# Designing a minibinder against a bacterial hydrogenase

The binder covers a surface of helices and loops, part nonpolar and part charged, on a hydrogenase from Bacteria division TA06. Structures and outcomes alike are computed, with each effect drawn from comparing predicted interfaces rather than from measurement.

Target sequence: MRGKVDEILDRYDGGQEVLVPILQDISEEFNWLPADVLVRISQAKRIPIEHIVRIATFYKSFSLVPRGKHIITVCLGTACHVKGAGRILDRFERELDIKVGETTPDMQFTLQGVRCIGCCGLSPVITIGDDLYGKLNAADAVALLDRYKD

Starting design, 93 residues: GKIEKVVEIARRALGEDFERFLEDYEKYLGENYSEEFVLRLAVVLAVMALASRIKRELIEALKIIREYYKEKGYKSLERYAERAIKDIEKLLQ

This is the structural model for those sequences.
Amino acid sequence: MRGKVDEILDRYDGGQEVLVPILQDISEEFNWLPADVLVRISQAKRIPIEHIVRIATFYKSFSLVPRGKHIITVCLGTACHVKGAGRILDRFERELDIKVGETTPDMQFTLQGVRCIGCCGLSPVITIGDDLYGKLNAADAVALLDRYKD
Amino acid sequence: GKIEKVVEIARRALGEDFERFLEDYEKYLGENYSEEFVLRLAVVLAVMALASRIKRELIEALKIIREYYKEKGYKSLERYAERAIKDIEKLLQ
């Protein structure tokens, strides 16, 4: 972890103006922003730690907790909610034994909900990684997990 | 409750740095102590504890957040808090 972090830091010359690119590269490499890495960035680039925390917590694209290999996203927008997205989410929570926003202990799945994906004709909609699945019931949704097990 | 106590500890330990954090969060919080607020509070405490000498007070606050996640059944977030506490405690030895 430290060797790769230092490699990323060496790509950028500057201070606060290069913080966002550094965080993006860290997020791409590690899939989240570990707290000790944020401290290392502060030390290496002489950026006030409170500024780093502000930026890291401001952008929703940054994960502040470890993320699983496969990200399950359940659309909770109005159309999907009416058609049973809540039941799909509840079923995933039971099947994975986690709450929304959490990651399974084996680091295979992270479960999250988002508002609208914009696919009203396909509701209810979920994504797993880059794959989109529509018109699901809860049983069909959970069955998809078998496709993503190693 | 538990999160109110954590905020009190953070105000005492971090002072103006914490007040600035709260100001930035007003935009994102429609309500106090949402789960999103609690997560971001946990991150702030962990990062500031790793970066500063006031580790004991912030460890206490993180332990309260760990118990909050345990009560709510957030197993992954409980482990995250526990790992952060252990990492910070190593720096005290």

Mutations are always in the binder, and each candidate is built from and compared with the best design so far.

## Candidate 1

Does isoleucine in place of Leu39, with phenylalanine in place of Met48, reduce binding?

Result: No, predicted binding increases, and both mutations are kept. Both sit in helix 3. Ile39 still meets target Val65, while Phe48 retains target Ile49 and adds Glu50. Binder Asp24 and Tyr28 lose packing, but Val47 and Leu77 gain some. The broad ring may cover the surface better, though neither mutation is tested alone.

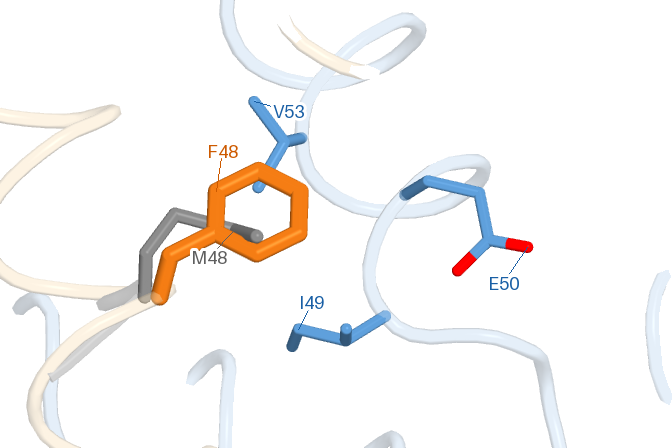
Phenylalanine in place of Met48 beside target Ile49, Glu50 and Val53, with the old side chain gray, the new orange and the target blue. Only one of the repeated predictions is pictured each time, with dashes for its possible hydrogen bonds; the text counts only contacts that most of the models share.

## Candidate 2

How should tryptophan in place of Phe48 affect complex formation?

Result: Complex formation is predicted to be strongly disfavoured. Phe48 lies against target Ile49 and Glu50, but with tryptophan the binder cannot be placed reliably. The larger ring system probably does not fit.

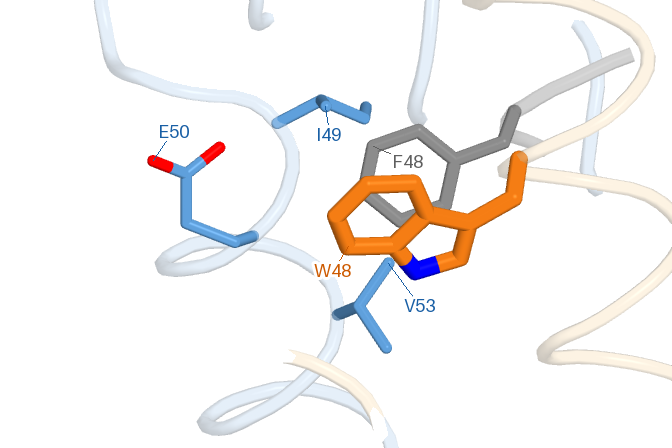
Tryptophan in place of Phe48, near target Ile49, Glu50 and Val53.

## Candidate 3

Would lysine in place of Leu50, isoleucine in place of Arg79 and alanine in place of Tyr80 be preferred?

Result: No, the best design so far is predicted to bind far better. Leu50, in helix 3, touches target Ala35 and Asp36. In helix 5, Arg79 hydrogen-bonds to the backbone of target Thr103, and Tyr80 covers target Trp32 and Pro66. No dependable complex emerges, perhaps because so much packing and hydrogen bonding is disturbed at once.

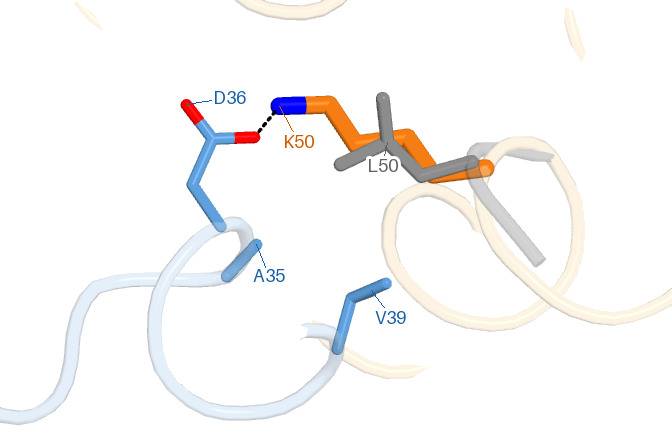
Lysine in place of Leu50, near target Ala35, Asp36 and Val39.

## Candidate 4

How is binding affected by valine in place of Ala51, histidine in place of Tyr74 and tryptophan in place of Leu77?

Result: Very negatively, by prediction. Ala51 in helix 3 grazes target Val39 and Ile49, loop residue Tyr74 brushes target Glu102, and Leu77 in helix 5 meets target Val65. The candidate's placement is uncertain; added bulk at 51 or 77 may crowd the interface.

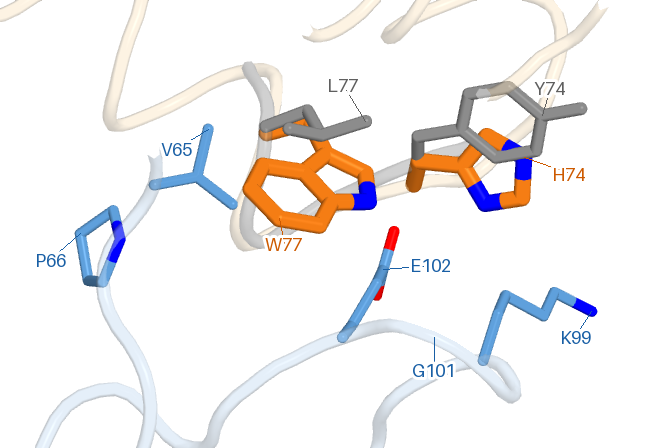
Tryptophan in place of Leu77 and histidine in place of Tyr74, near target Val65, Pro66, Lys99 and Glu102.

## Candidate 5

Does asparagine in place of Phe48, with alanine in place of Tyr80, reduce binding?

Result: Yes, predicted binding falls sharply, leaving no credible arrangement. The rings covering target Ile49 and Glu50, and Trp32 and Pro66, are both gone. Small replacements probably leave those patches bare, though either loss could dominate.

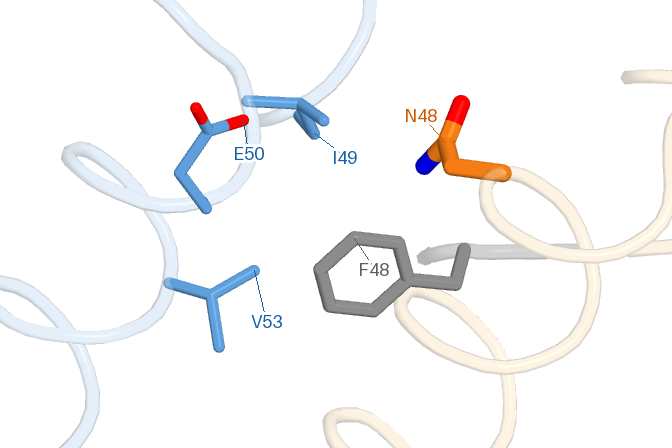
Asparagine in place of Phe48, laid onto the earlier design's pose near target Ile49, Glu50 and Val53.

## Candidate 6

What happens to complex formation with phenylalanine in place of Arg40, tryptophan in place of Leu50 and asparagine in place of Ser76?

Result: It is predicted to be heavily disfavoured, with no trustworthy docking. Arg40 (helix 3) hydrogen-bonds to the backbone of target Thr57, which a phenyl ring cannot do. Ser76 (helix 5) bonds with target Glu102 and Thr103. Tryptophan may also crowd target Ala35 and Asp36, but the effects cannot be separated.

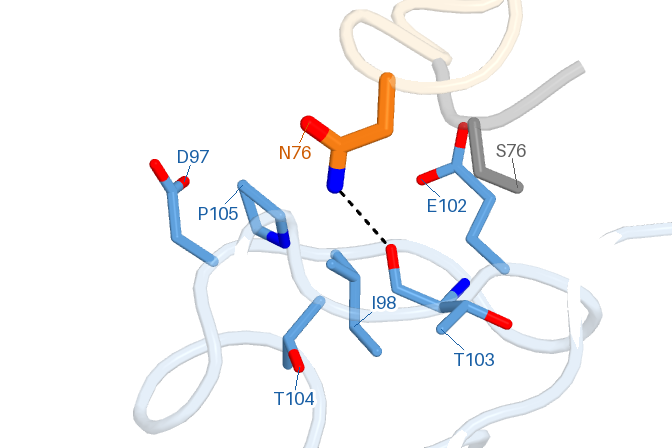
Asparagine in place of Ser76, near target Asp97, Glu102 and Thr103.

## Candidate 7

Would phenylalanine in place of Glu36 be preferred for engaging the target?

Result: No, the best design so far is expected to bind much better. Glu36, in helix 3, forms a salt bridge with target Lys60. With an uncharged ring there, the binder finds no clear position, suggesting that the charge matters or the bulk is unwelcome.

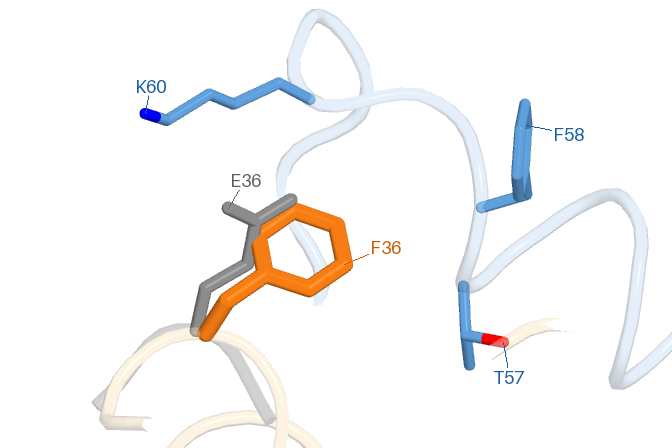
Phenylalanine in place of Glu36, near target Thr57, Phe58 and Lys60.

## Candidate 8

How is binding affected by glutamate in place of Arg53?

Result: Positively, by prediction, and the mutation is kept. Neither side chain at this loop position touches the target consistently. Elsewhere, binder Asp17, Ala51 and Leu77 gain contacts with target Glu50, Val39 and Glu102, respectively. The charge reversal may act indirectly; local contacts do not explain it.

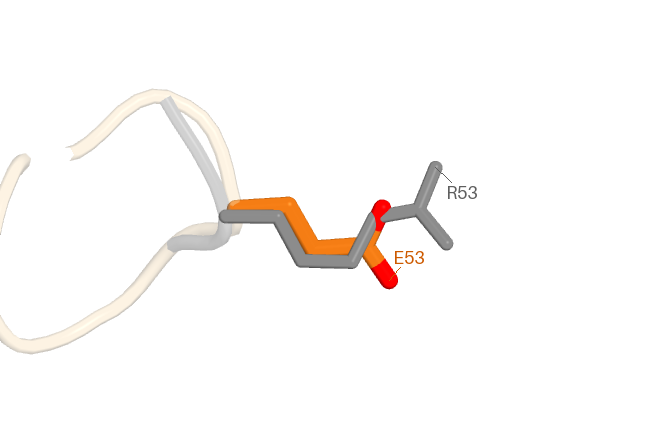
Glutamate in place of Arg53, with no target residue close enough to draw.

## Candidate 9

Do leucine in place of Tyr25, arginine in place of Lys75 and threonine in place of Ser76 reduce binding?

Result: No, modelled binding increases, and all three are kept. Position 25, in helix 2, loses its hydrogen bond to target Thr57. In helix 5, position 75 moves its salt bridge from target Asp97 to Glu102 and bonds to the Asp97 backbone. Thr76 gives up target Glu102, keeps the Thr103 bond and reaches Pro66, plausibly through its extra methyl group. Binder Phe21, Tyr28 and Ile39 gain packing while Asp17 and Tyr74 lose it. No single mutation can be credited.

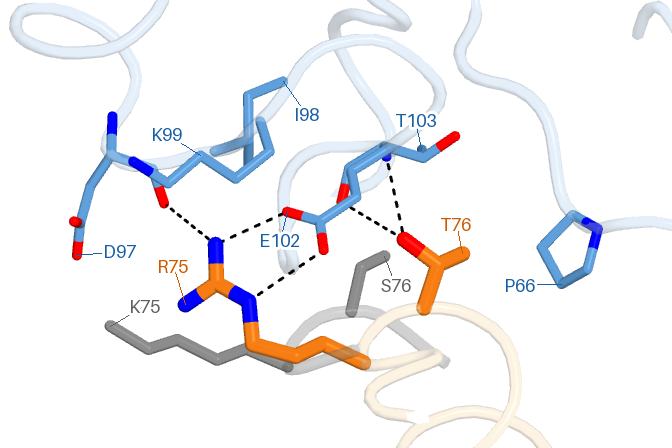
Arginine in place of Lys75 and threonine in place of Ser76, near target Pro66, Asp97, Glu102 and Thr103.

## Candidate 10

How should glutamate in place of Asp24, arginine in place of Val47 and asparagine in place of Arg83 affect complex formation?

Result: It is predicted to be strongly disfavoured, and the docking becomes unreliable. Asp24 (helix 2) and Arg83 (helix 5) only skim target Arg54 and Met107. Val47 (helix 3) nestles among target Ala35, Leu38, Ile49 and Val53, so burying a long, charged side chain there is the likeliest cause.

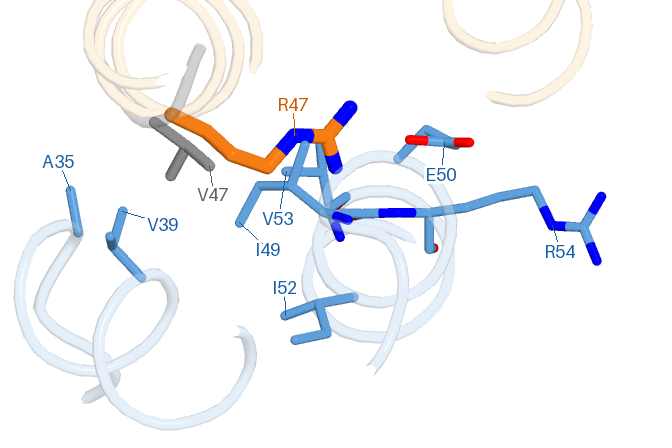
Arginine in place of Val47, laid onto the earlier design's pose near target Ala35, Ile49 and Val53.

## Candidate 11

Would tyrosine in place of Arg40, with alanine in place of Val47, be preferred?

Result: No, the best design so far is predicted to bind far better. No convincing complex forms. Tyrosine may be unable to reproduce arginine's bond to target Thr57, and alanine may underfill the nonpolar pocket.

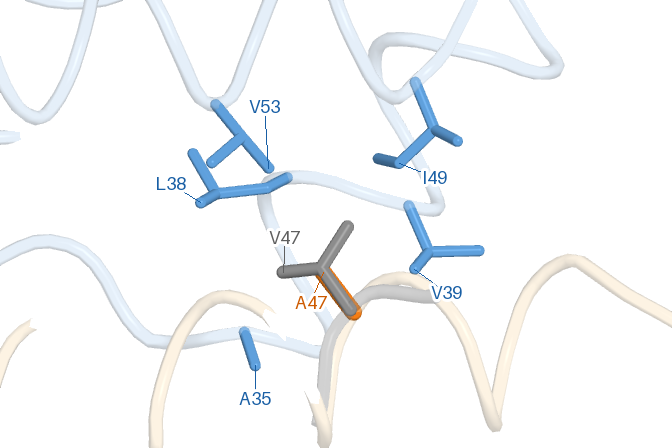
Alanine in place of Val47, near target Ala35, Leu38, Ile49 and Val53.

## Candidate 12

How is binding affected by alanine in place of Arg75, with phenylalanine in place of Tyr80?

Result: Negatively, in the prediction. Ala75 loses the bonds to target Asp97 and Glu102, although binder Thr76 picks up hydrogen bonds to Glu102. Phe80 still covers target Trp32 and Pro66 but lacks the hydroxyl that bonds to the Ala35 backbone. Either polar loss could be responsible.

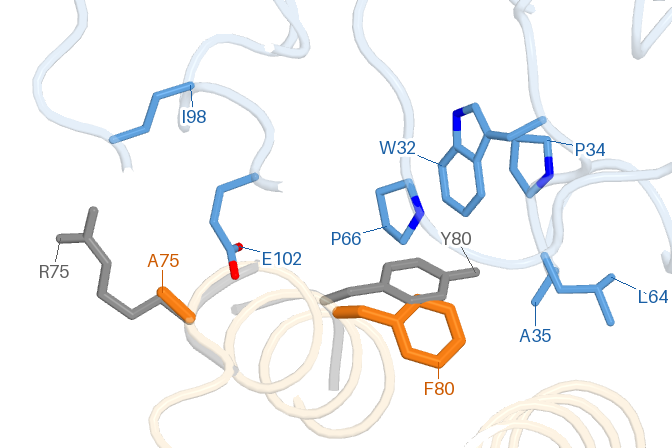
Phenylalanine in place of Tyr80 and alanine in place of Arg75, near target Trp32, Ala35, Pro66 and Glu102.

## Candidate 13

Does serine in place of Tyr28, with phenylalanine in place of Tyr80, reduce binding?

Result: Yes, predicted binding drops greatly. In helix 2, the short serine loses tyrosine's contact with target Lys60, and Phe80 again misses the bond to target Ala35. The steeper fall hints that Tyr28 contributes too.

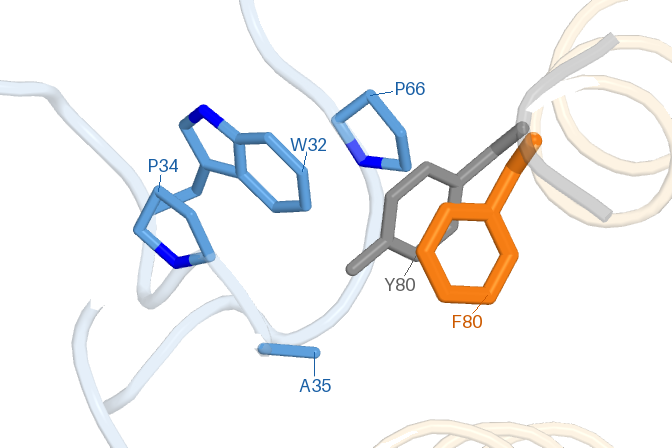
Phenylalanine in place of Tyr80, near target Trp32, Ala35 and Pro66.

## Candidate 14

What does lysine in place of Arg75 do to complex formation?

Result: It is predicted to leave it about the same, so arginine stays. Lysine loses the bonds to target Asp97 and Glu102, only grazing the latter, while binder Thr76 bonds to Glu102, perhaps compensating. Ala75 behaves similarly, which points to the missing Tyr80 hydroxyl as the likelier cost in candidate 12.

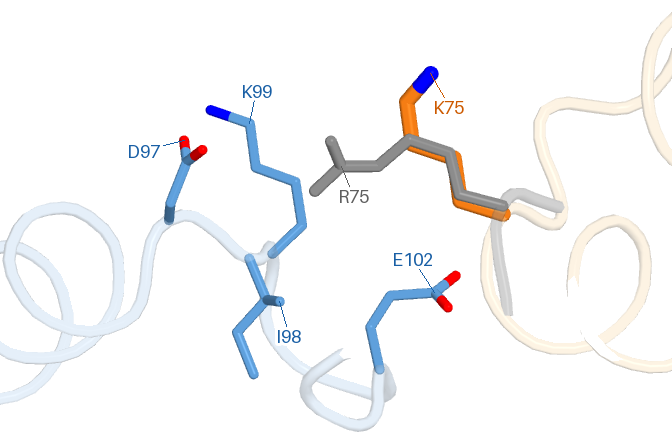
Lysine in place of Arg75, near target Asp97 and Glu102.

## Candidate 15

Would valine in place of both Leu50 and Ala51, with glutamate in place of Tyr80, be preferred?

Result: No, the best design so far has much better predicted binding, and the candidate's position is unresolved. Branched valines may fit poorly where Leu50 and Ala51 meet target Val39 and its neighbours. Glutamate also puts a charge where a ring suits target Trp32 and Pro66. Any of these could contribute.

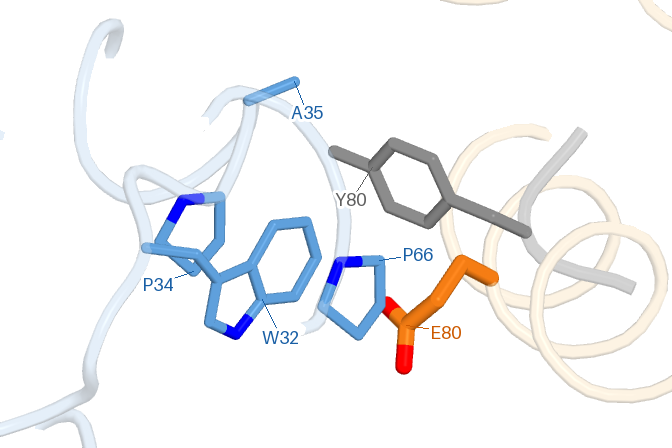
Glutamate in place of Tyr80, near target Trp32, Ala35 and Pro66.

## Candidate 16

How is binding affected by asparagine in place of Arg40, with lysine in place of Val47?

Result: Very negatively, by prediction, with no reliable fit. Asparagine is probably too short to reach target Thr57, and lysine brings charge to the nonpolar pocket around target Leu38 and Ile49.

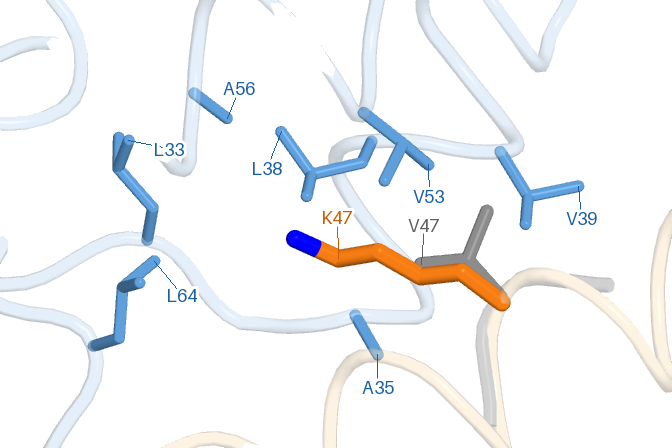
Lysine in place of Val47, laid onto the earlier design's pose near target Ala35, Leu38 and Val53.

## What the target wants

Candidate 9 is the best design overall, with a confidently modelled interface and far better predicted binding than the start. It carries Leu25, Ile39, Phe48, Glu53, Arg75 and Thr76.

Final sequence: GKIEKVVEIARRALGEDFERFLEDLEKYLGENYSEEFVIRLAVVLAVFALASEIKRELIEALKIIREYYKEKGYRTLERYAERAIKDIEKLLQ

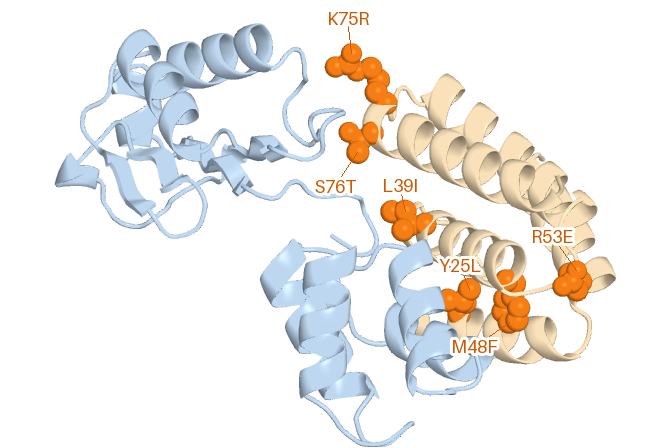
The final complex, with the target pale blue, the binder pale orange and side chains that differ from the start as orange spheres.

The predictions favour closely fitted nonpolar side chains along binder helix 3: Ile39 and Val43 at target Leu64, Val44 at target Val53, Val47 in the pocket, Phe48 over target Ile49, and Leu50 and Ala51 beside target Val39. In helix 5 they favour Thr76 by target Pro66, Leu77 by target Val65, and tyrosine at 80, offering both a ring and a hydroxyl.

Around this core, they support keeping binder Arg40 for the target's Thr57 backbone, Glu36 and Tyr28 near target Lys60, and glutamate at 53. Position 75 accepts arginine or lysine.

The clearest things to avoid are tryptophan at 48 and phenylalanine at 36, each tested alone. Charge or reduced size at 47, and replacement of Arg40, Leu50 or Tyr80, also look unfavourable, though that evidence comes only from combined mutations.